A binder at this site has to cover exposed hydrophobic side chains while accommodating the lysines and arginines that lie among them. The target was 5-formyltetrahydrofolate cyclo-ligase from Enterobacterales, and the site consisted mainly of its N-terminal helix and nearby loops.

Target sequence: MLTSTQRDKLKNIFNHRAKMKTINSFLSLQEPAGPEQILELRRLSDNDYFFVPVMPERKVNIPKPHGRFLFVIPSFSPGKVFCGVPDGYRTFASDIIKPIQGHTSICLDKDVFFAGEVDFINGVLKSWSNNSGHYMPKAELIDINFIPAVKLLLPKSKFNEIF

The starting design, a 76-residue minibinder: MTEDEELLQKLQVDVDNNANEITDSPKIIKLQSQSGEAMAKVLGLAYNTLRGYGFSDEDAVSIAKAFREVFKDKYQ

The two are predicted to dock like this:
Amino acid sequence: MLTSTQRDKLKNIFNHRAKMKTINSFLSLQEPAGPEQILELRRLSDNDYFFVPVMPERKVNIPKPHGRFLFVIPSFSPGKVFCGVPDGYRTFASDIIKPIQGHTSICLDKDVFFAGEVDFINGVLKSWSNNSGHYMPKAELIDINFIPAVKLLLPKSKFNEIF
Amino acid sequence: MTEDEELLQKLQVDVDNNANEITDSPKIIKLQSQSGEAMAKVLGLAYNTLRGYGFSDEDAVSIAKAFREVFKDKYQ
């Protein structure tokens, strides 16, 4: 049995989900990332972001986010922000986690609700963007596709619109 | 059918899709086949799907248990 609060939250998720607009990649798919290369972004506070590995059995100590990372919000998990270490840039994580080729390495041929880049200094989010050549998400999709969990992770006040 | 069962049927669609997306990577498939338990997999998939909606850990566990009870015959 669901509690009244749980029931209302599910109703809201599914009502919002019906309005969301998926984005396909219109370019060639990139080399698949392994699960060890995919990180879930979480936060304890505005100044304390951290990564959780997609594979919970992974026991590598993952450093606090620092530098630029690629992110996607998959359509099948609309409340999660998945990140990868970019190829061609050095981050504190680059020595521990193999870089991914690009945004489609995370979701492959599956649709996303958003994609871009996030910039951190020692667990503090400095900015994020819609900079993804494969998905090119329009900024208006933020108001359509972001559920409350994602709005907390990626506040619109720190958004840098690239196109 | 109750309102809760209707909502859990909508959740089932996402659980099935989630099982086929990230958790179907070759390394995840190998780990899941080593466990051999379909019901433990279903509970974990439902939990992960609910966390993806933004539910707290406590709510995700509670709802995943309700999901398991409603759909236990489908997943064994």
């Amino acid at each position: 049995m669901l509690t009244s609060t749980q029931r209302d939250k599910l109703k809201n998720i599914f009502n919002h989900r019906a309005k969301m607009k998926t984005i396909n990649s219109f370019l060639s798919l990139q080399e698949p990332a392994g699960p060890e290369q995919i990180l879930e972004l979480r936060r304890l506070s505005d100044n304390d972001y951290f990564f959780v590995p997609v594979m919970p059995e992974r026991k590598v100590n993952i450093p606090k986010p620092h530098g630029r990372f690629l992110f996607v919000i998959p359509s099948f998990s609309p409340g999660k922000v998945f990140c990868g270490v970019p190829d061609g840039y050095r981050t504190f994580a680059s020595d521990i986690i193999k870089p991914i080729q690009g945004h489609t390495s995370i979701c492959l041929d599956k649709d996303v609700f958003f994609a871009g880049e996030v910039d951190f200094i020692n667990g503090v989010l400095k900015s994020w963007s819609n900079n993804s050549g494969h998905y090119m998400p329009k900024a208006e999709l933020i108001d359509i596709n972001f559920i409350p969990a994602v709005k907390l992770l990626l506040p619109k006040s720190k958004f840098n619109e690239i196109f | 059918m109750t309102e809760d069962e209707e909502l859990l049927q909508k959740l089932q669609v996402d659980v099935d899709n989630n099982a086929n997306e990230i958790t179907d990577s070759p390394k995840i498939i190998k780990l899941q086949s080593q466990s051999g338990e379909a019901m433990a997999k279903v509970l974990g998939l439902a939990y992960n799907t609910l966390r993806g909606y933004g539910f707290s850990d406590e709510d995700a566990v509670s709802i995943a248990k309700a999901f398991r009870e409603v759909f236990k015959d489908k997943y064994q």

All structures and binding changes here came from a computational prediction for each variant, and none was measured.

At the outset, L7 in the binder's first helix lay against target R7, L10, K11 and F14, while binder E3, D4 and D14 paired with basic side chains. Binder Y53, F55 and I63 added hydrophobic cover, and D59 and S62 in helix 4 hydrogen-bonded to target Q6.

Compared with the starting design, the variant carrying D4W showed essentially no change in predicted affinity. The aspartate in helix 1 had formed a salt bridge with target R7 and a hydrogen bond to the backbone of target L2. Tryptophan instead rested against target M1, L2 and R7. The added packing may have roughly repaid the lost polar bonds, and the mutation was not kept.

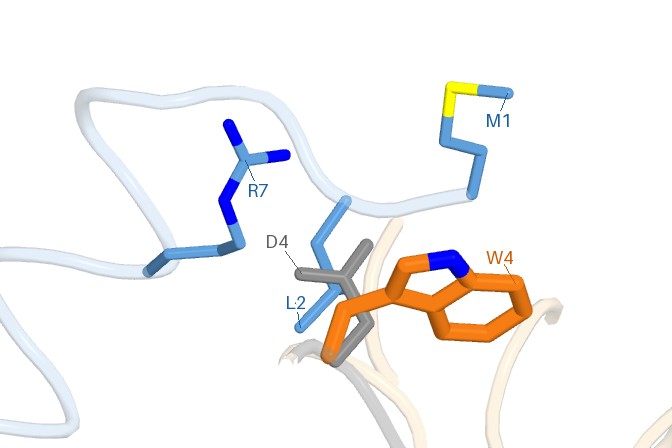
D4W beside target M1, L2 and R7, with the old side chain in gray, the new one in orange and target residues in blue. The close-ups each come from a single predicted structure, whose polar contacts are dashed; the text follows the consensus of the predictions, so the two can differ.

Once D14E was made, the binder was predicted to grip the target about as tightly as the starting design. Either acid could reach from helix 1 to form a salt bridge with target R17, so the extra methylene apparently offered little. The starting design remained the best so far.

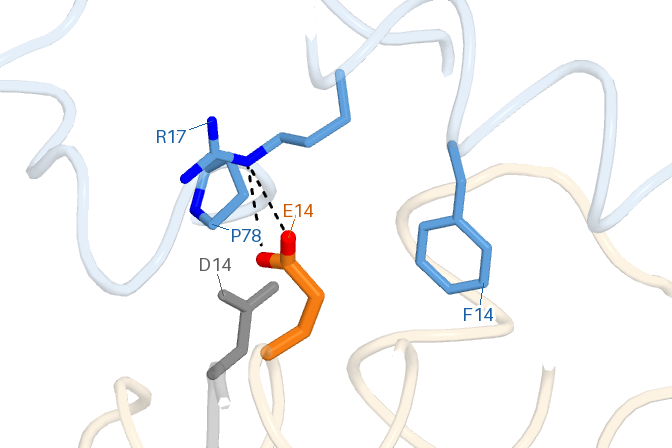
D14E with target F14, R17 and P78.

According to the prediction, G52S made the binder better at holding the target. The pose shifted, and the backbone of this helix 3 residue exchanged its hydrogen bond to the backbone of target G79 for one to that of A149, while binder Y53 left target P78. Since the new bond did not use the serine hydroxyl, I would infer that adding a small side chain favored a different seating of the helix. This variant became the best design so far.

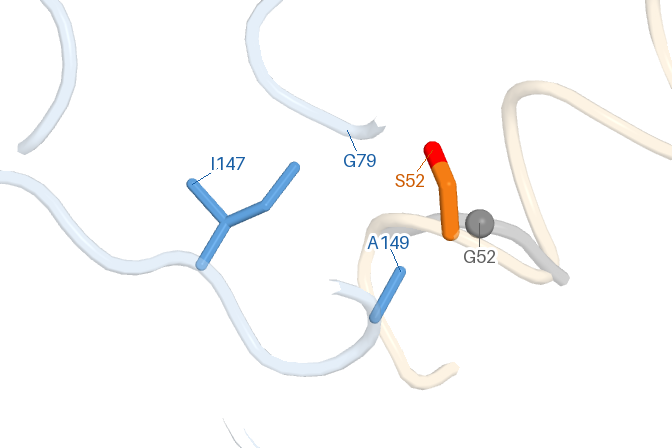
G52S with target G79, I147 and A149, the old binder superposed on the new pose.

With Q32A added, the complex was expected to form less readily than with G52S alone. Neither side chain at this helix 2 position kept up a contact with the target, yet the pose moved, separating binder S52 from target A149 and binder F55 from target I13. The effect was presumably indirect, and the glutamine stayed.

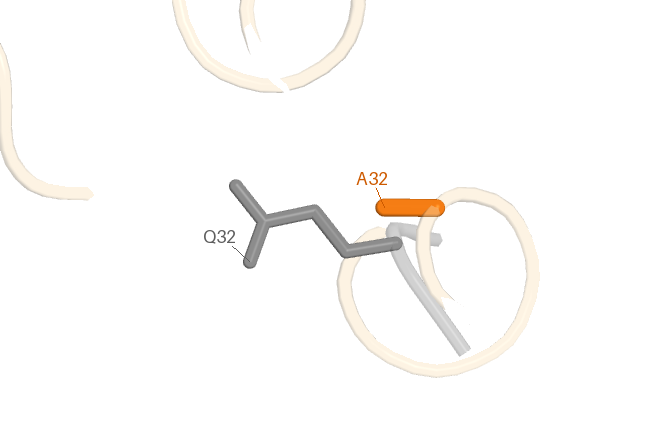
Q32A, the old binder superposed on the new pose, with no target residue near enough to draw.

With N18T in place, the modelled binder engaged the target less well than the best design so far. The loop asparagine had hydrogen-bonded to target S77, whereas threonine only grazed target K80. A shorter, branched side chain probably could not put its polar group where the amide had been.

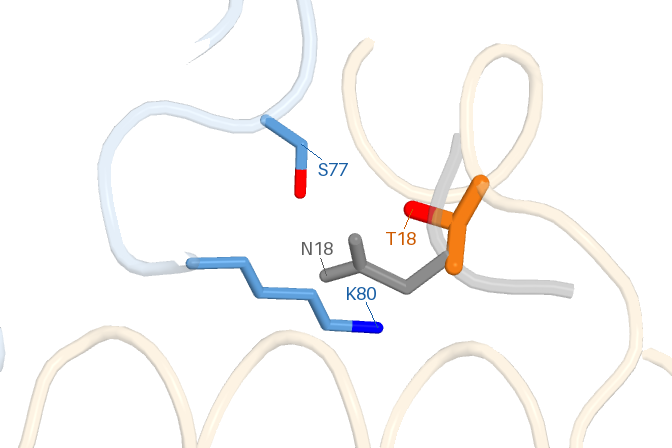
N18T with target S77 and K80.

In the presence of E21P, predicted binding was diminished. In the G52S design, this loop glutamate formed salt bridges with target R42 and K80, although it also lay near the like charge of target E40. Proline made no lasting contact. Losing the bridges, perhaps along with constraining the loop, seems to have outweighed any relief from repulsion.

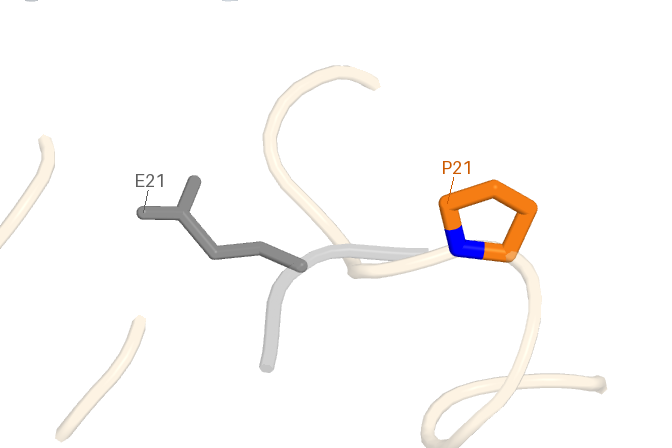
E21P, the old binder overlaid on the new pose, with no target residue in drawing range.

Relative to the best design so far, the binder carrying A66G lost computed affinity. The alanine in helix 4 had sat against target M1, which glycine hardly reached, and the contacts of binder S52 with target A149 and binder F55 with target I13 also disappeared. Glycine may have cost both a small hydrophobic contact and some helix stability.

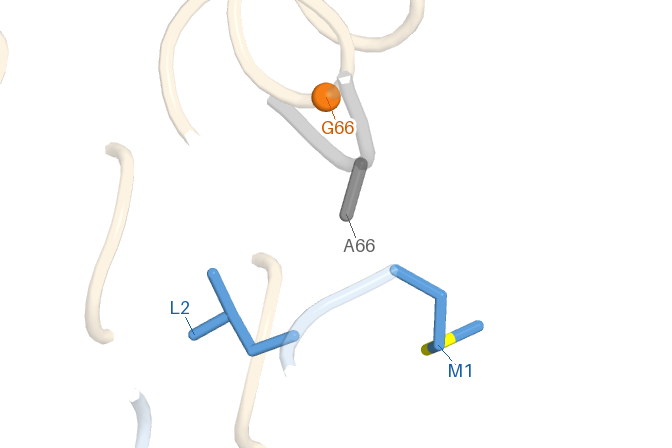
A66G with target M1 and L2.

After V13G, the binder was expected to hold the target more loosely than the best design so far. Neither residue had a persistent target contact, but binder S52 lost its backbone bond to target A149. Local contacts did not explain this, though a glycine could have made helix 1 less rigid.

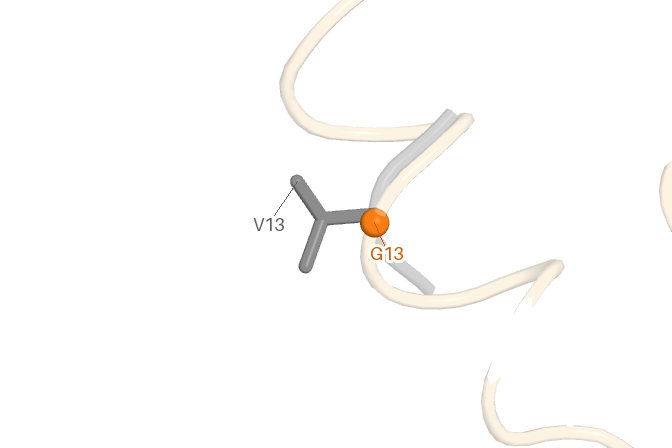
V13G, with no target residue close enough to show.

The prediction for L8Y was a binder worse at holding the target. Leucine in helix 1 had only brushed target M1 and L2, and tyrosine made fuller contact with L2. However, binder D4 and A66 came away from target M1, and binder S62 lost its hydrogen bond to target Q6. The ring apparently gained its contact at the expense of others nearby.

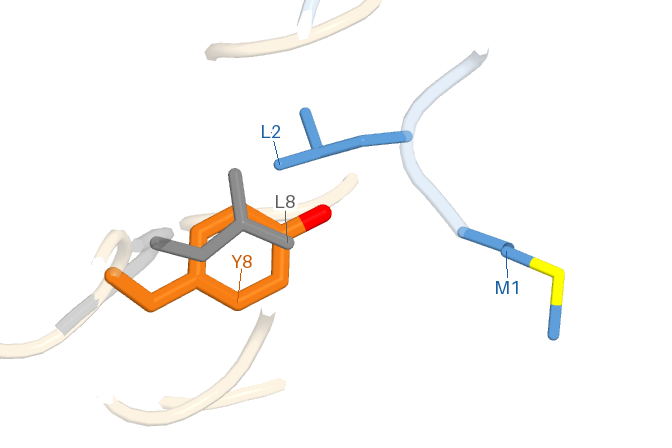
L8Y with target M1 and L2.

When the binder took on L50Q, its complex was predicted to form far less readily. Both leucine and glutamine at this helix 3 position made only marginal contact with target L10, but the pose shifted, and binder S52 and F55 lost hold of target A149 and I13, respectively. I suspect the leucine supported the binder's own hydrophobic packing, a role that a polar amide would fill poorly.

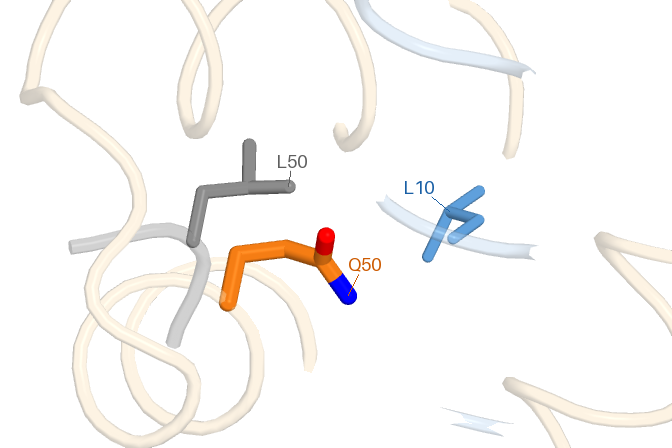
L50Q with target L10.

With D14N in place, the target was engaged far better in the model than by the best design so far. The aspartate's salt bridge to target R17 gave way to a hydrogen bond, and the asparagine lay against both target F14 and R17. Binder L7 gained contact with target F14, while binder Y53 left target L10 and F14, met I147 and hydrogen-bonded to R17. Glutamate had kept the charge without benefit, albeit before G52S, which suggests that a neutral amide was easier to settle beside the target's aromatic ring. D14N was carried forward with G52S as the new best design so far.

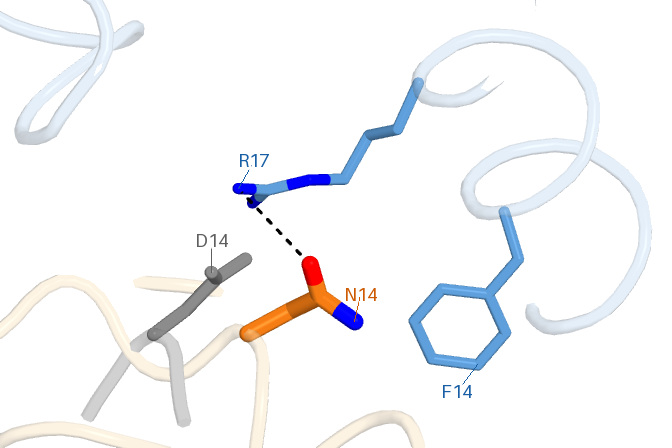
D14N with target F14 and R17.

On that background, E3I left predicted binding about the same. The glutamate near the start of helix 1 had formed salt bridges with target R7 and K11, whereas isoleucine simply leaned on R7. Such ion pairs may contribute little when water competes for them at the edge of an interface. The mutation was not adopted.

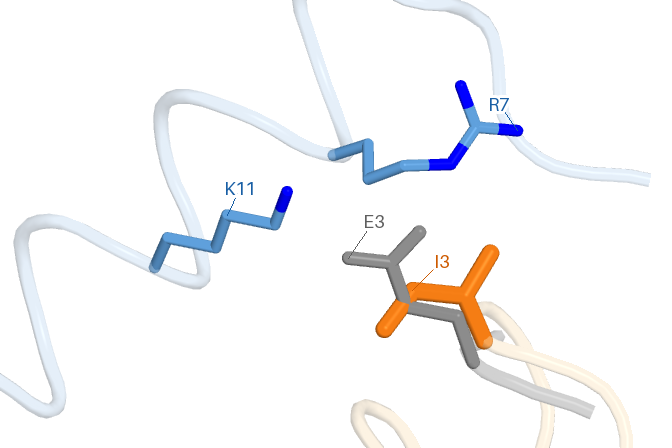
E3I with target R7 and K11.

Against the best design so far, the D16L variant showed a drop in predicted affinity. The loop aspartate had hydrogen-bonded to target S77, and leucine found no stable partner. Binder I22 picked up contacts with target I38, F76 and F82, but binder N14 and Y53 both lost their hydrogen bonds to target R17. The new hydrophobic contacts seemingly could not replace that polar network.

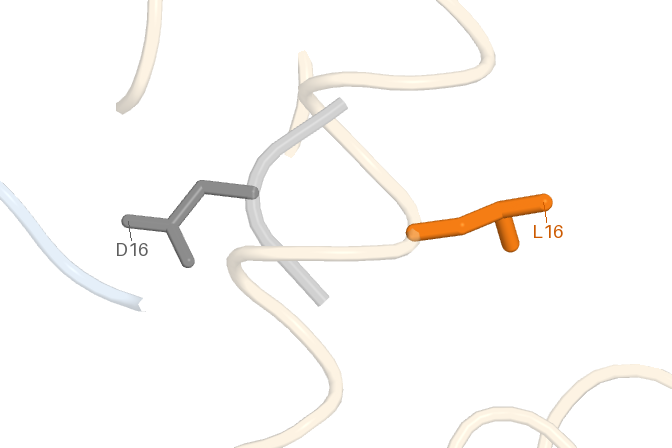
D16L, the old binder superposed on the new pose, with no target residue close enough to include.

Once L50V was made, the modelled grip was far looser than that of the best design so far. Valine gave up the leucine's glancing contact with target L10, which seems too small a change to explain the result. As with glutamine, the cause may have lain within the binder, since valine is hydrophobic but shorter and less suited to a helix.

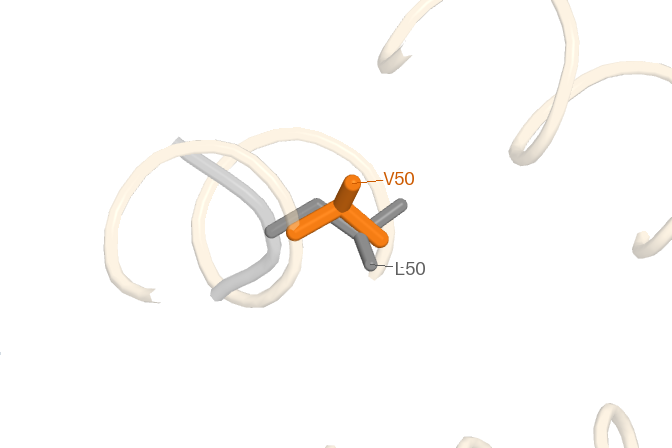
L50V, the old binder overlaid on the new pose, with no target residue near enough to show.

By the prediction, F71H made the binder much worse at holding the target. Neither ring at this helix 4 position had a sustained target contact, but the pose changed. Binder S52 returned from target A149 to G79, binder Y53 moved from target I147 back to P78, and binder N14 lost its hydrogen bond to target R17. A more polar ring plausibly disturbed the internal packing behind the binding face.

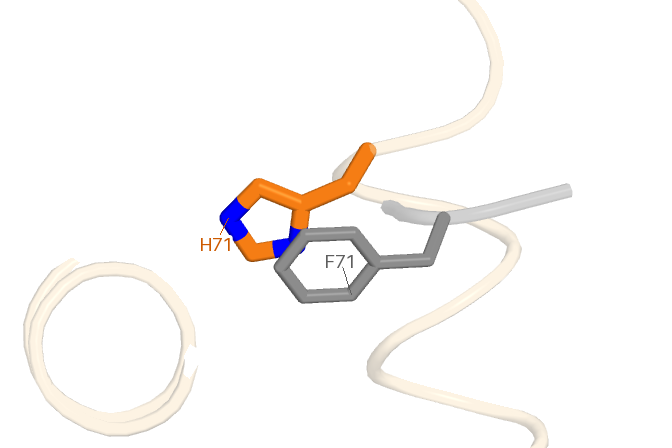
F71H, with no target residue within drawing distance.

With the mutation N18D, the complex was expected to form less readily. In the best design so far, this loop asparagine lay against target F76, while aspartate only skimmed F76 and S77. The two side chains are nearly the same shape, so the cost of desolvating a charge is a plausible cause. Together with the threonine result, this suggested a preference for the amide.

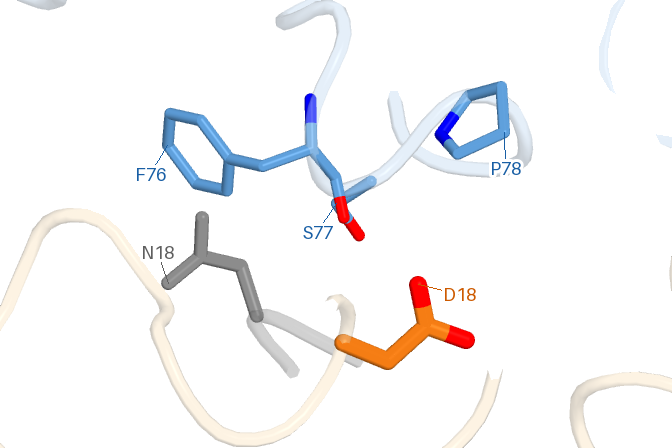
N18D with target F76, S77 and P78, the old binder superposed on the new pose.

With Y53H in place, the target was predicted to be engaged about as well as by the best design so far. Histidine in helix 3 preserved the tyrosine's contacts with target I13, R17 and I147, including the hydrogen bond to R17. That arginine lost its bond to binder N14 but gained a salt bridge with binder D16. Either polar aromatic ring seemed adequate, and tyrosine was retained.

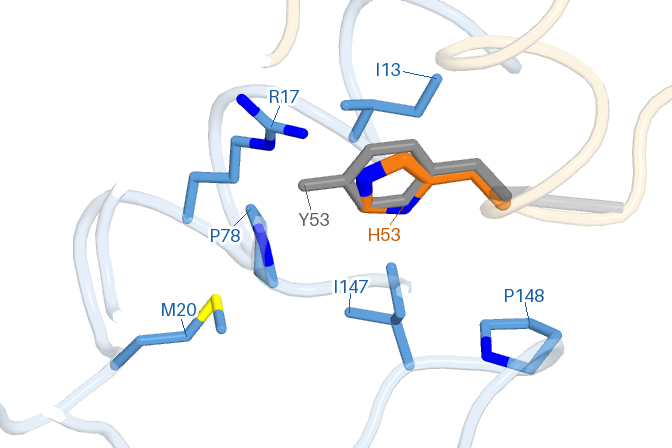
Y53H with target I13, R17, M20, P78, I147 and P148.

In the presence of S62L, computed binding fell sharply. The serine in helix 4 had hydrogen-bonded to target Q6, which leucine scarcely contacted, and neighboring binder I63 lost its contact with target L10. The position appeared to suit a small polar group, as leucine could not supply the bond and may have held the helices apart.

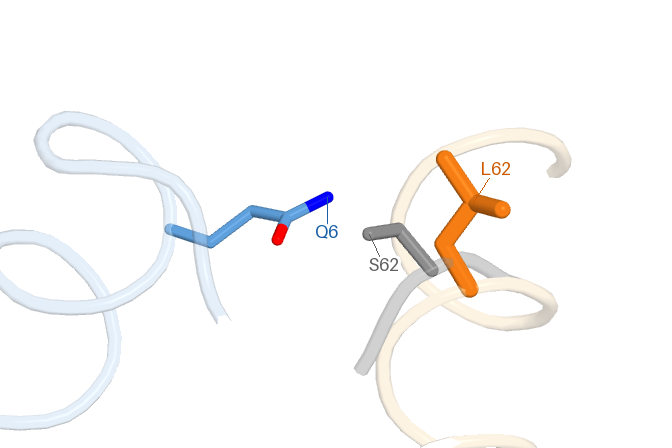
S62L with target Q6.

Compared with the best design so far, the binder carrying L50F showed a loss of predicted affinity. Phenylalanine reached target K9, L10 and I13, much more than leucine had touched. But the pose shifted, binder L7 left target L10, and binder N14 and Y53 lost their hydrogen bonds to target R17. With polar, smaller and larger replacements all faring worse, leucine's particular shape and hydrophobicity probably helped to position the surrounding interface.

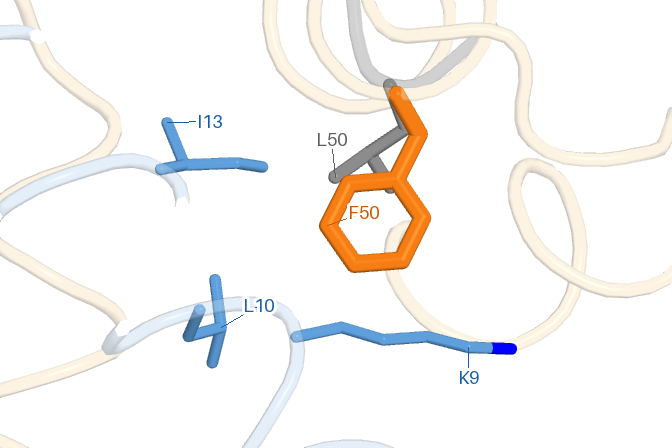
L50F with target K9, L10 and I13.

The best design overall was G52S/D14N, which had a confidently modelled interface and was predicted to bind far better than the starting design.

Its sequence: MTEDEELLQKLQVNVDNNANEITDSPKIIKLQSQSGEAMAKVLGLAYNTLRSYGFSDEDAVSIAKAFREVFKDKYQ

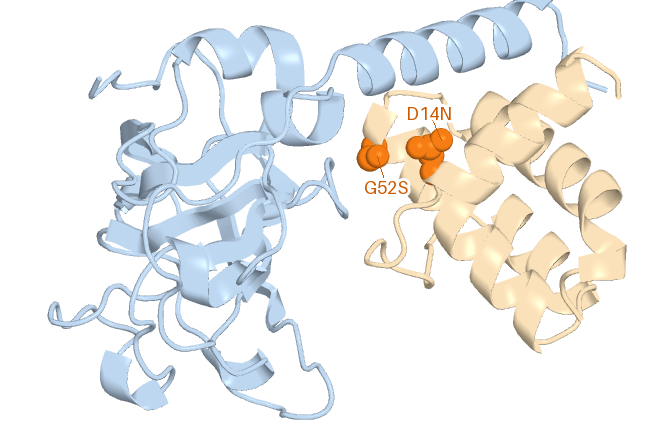
The whole final complex, with the target in pale blue, the binder in pale orange and the side chains that differ from the start as orange spheres.

The predictions favored a binder that covered the target's N-terminal helix with hydrophobic side chains and placed compact polar groups around them. Binder L7, F55 and I63 supplied much of the cover over target L10, I13 and F14, although none was itself varied. Near target R17, the preferred arrangement was a neutral amide at binder position 14 and a hydrogen-bonding ring, tyrosine or histidine, at 53. Serine was favored at 52, where the backbone met target A149, and at 62, facing target Q6. In the binder's loop, the models preferred D16 beside target S77 and N18 beside target F76. The acids at binder positions 3 and 4 could each be exchanged for a hydrophobic residue with little effect.

The same predictions argued against an acid at binder position 14 or 18, leucine in place of the hydrogen-bonding residues at 16 and 62, proline at 21, glycine at 13 or 66, and bulky rings at 8 or 50. They also favored keeping binder Q32 and especially L50 and F71, which had little or no contact with the target but appeared to support the residues that did.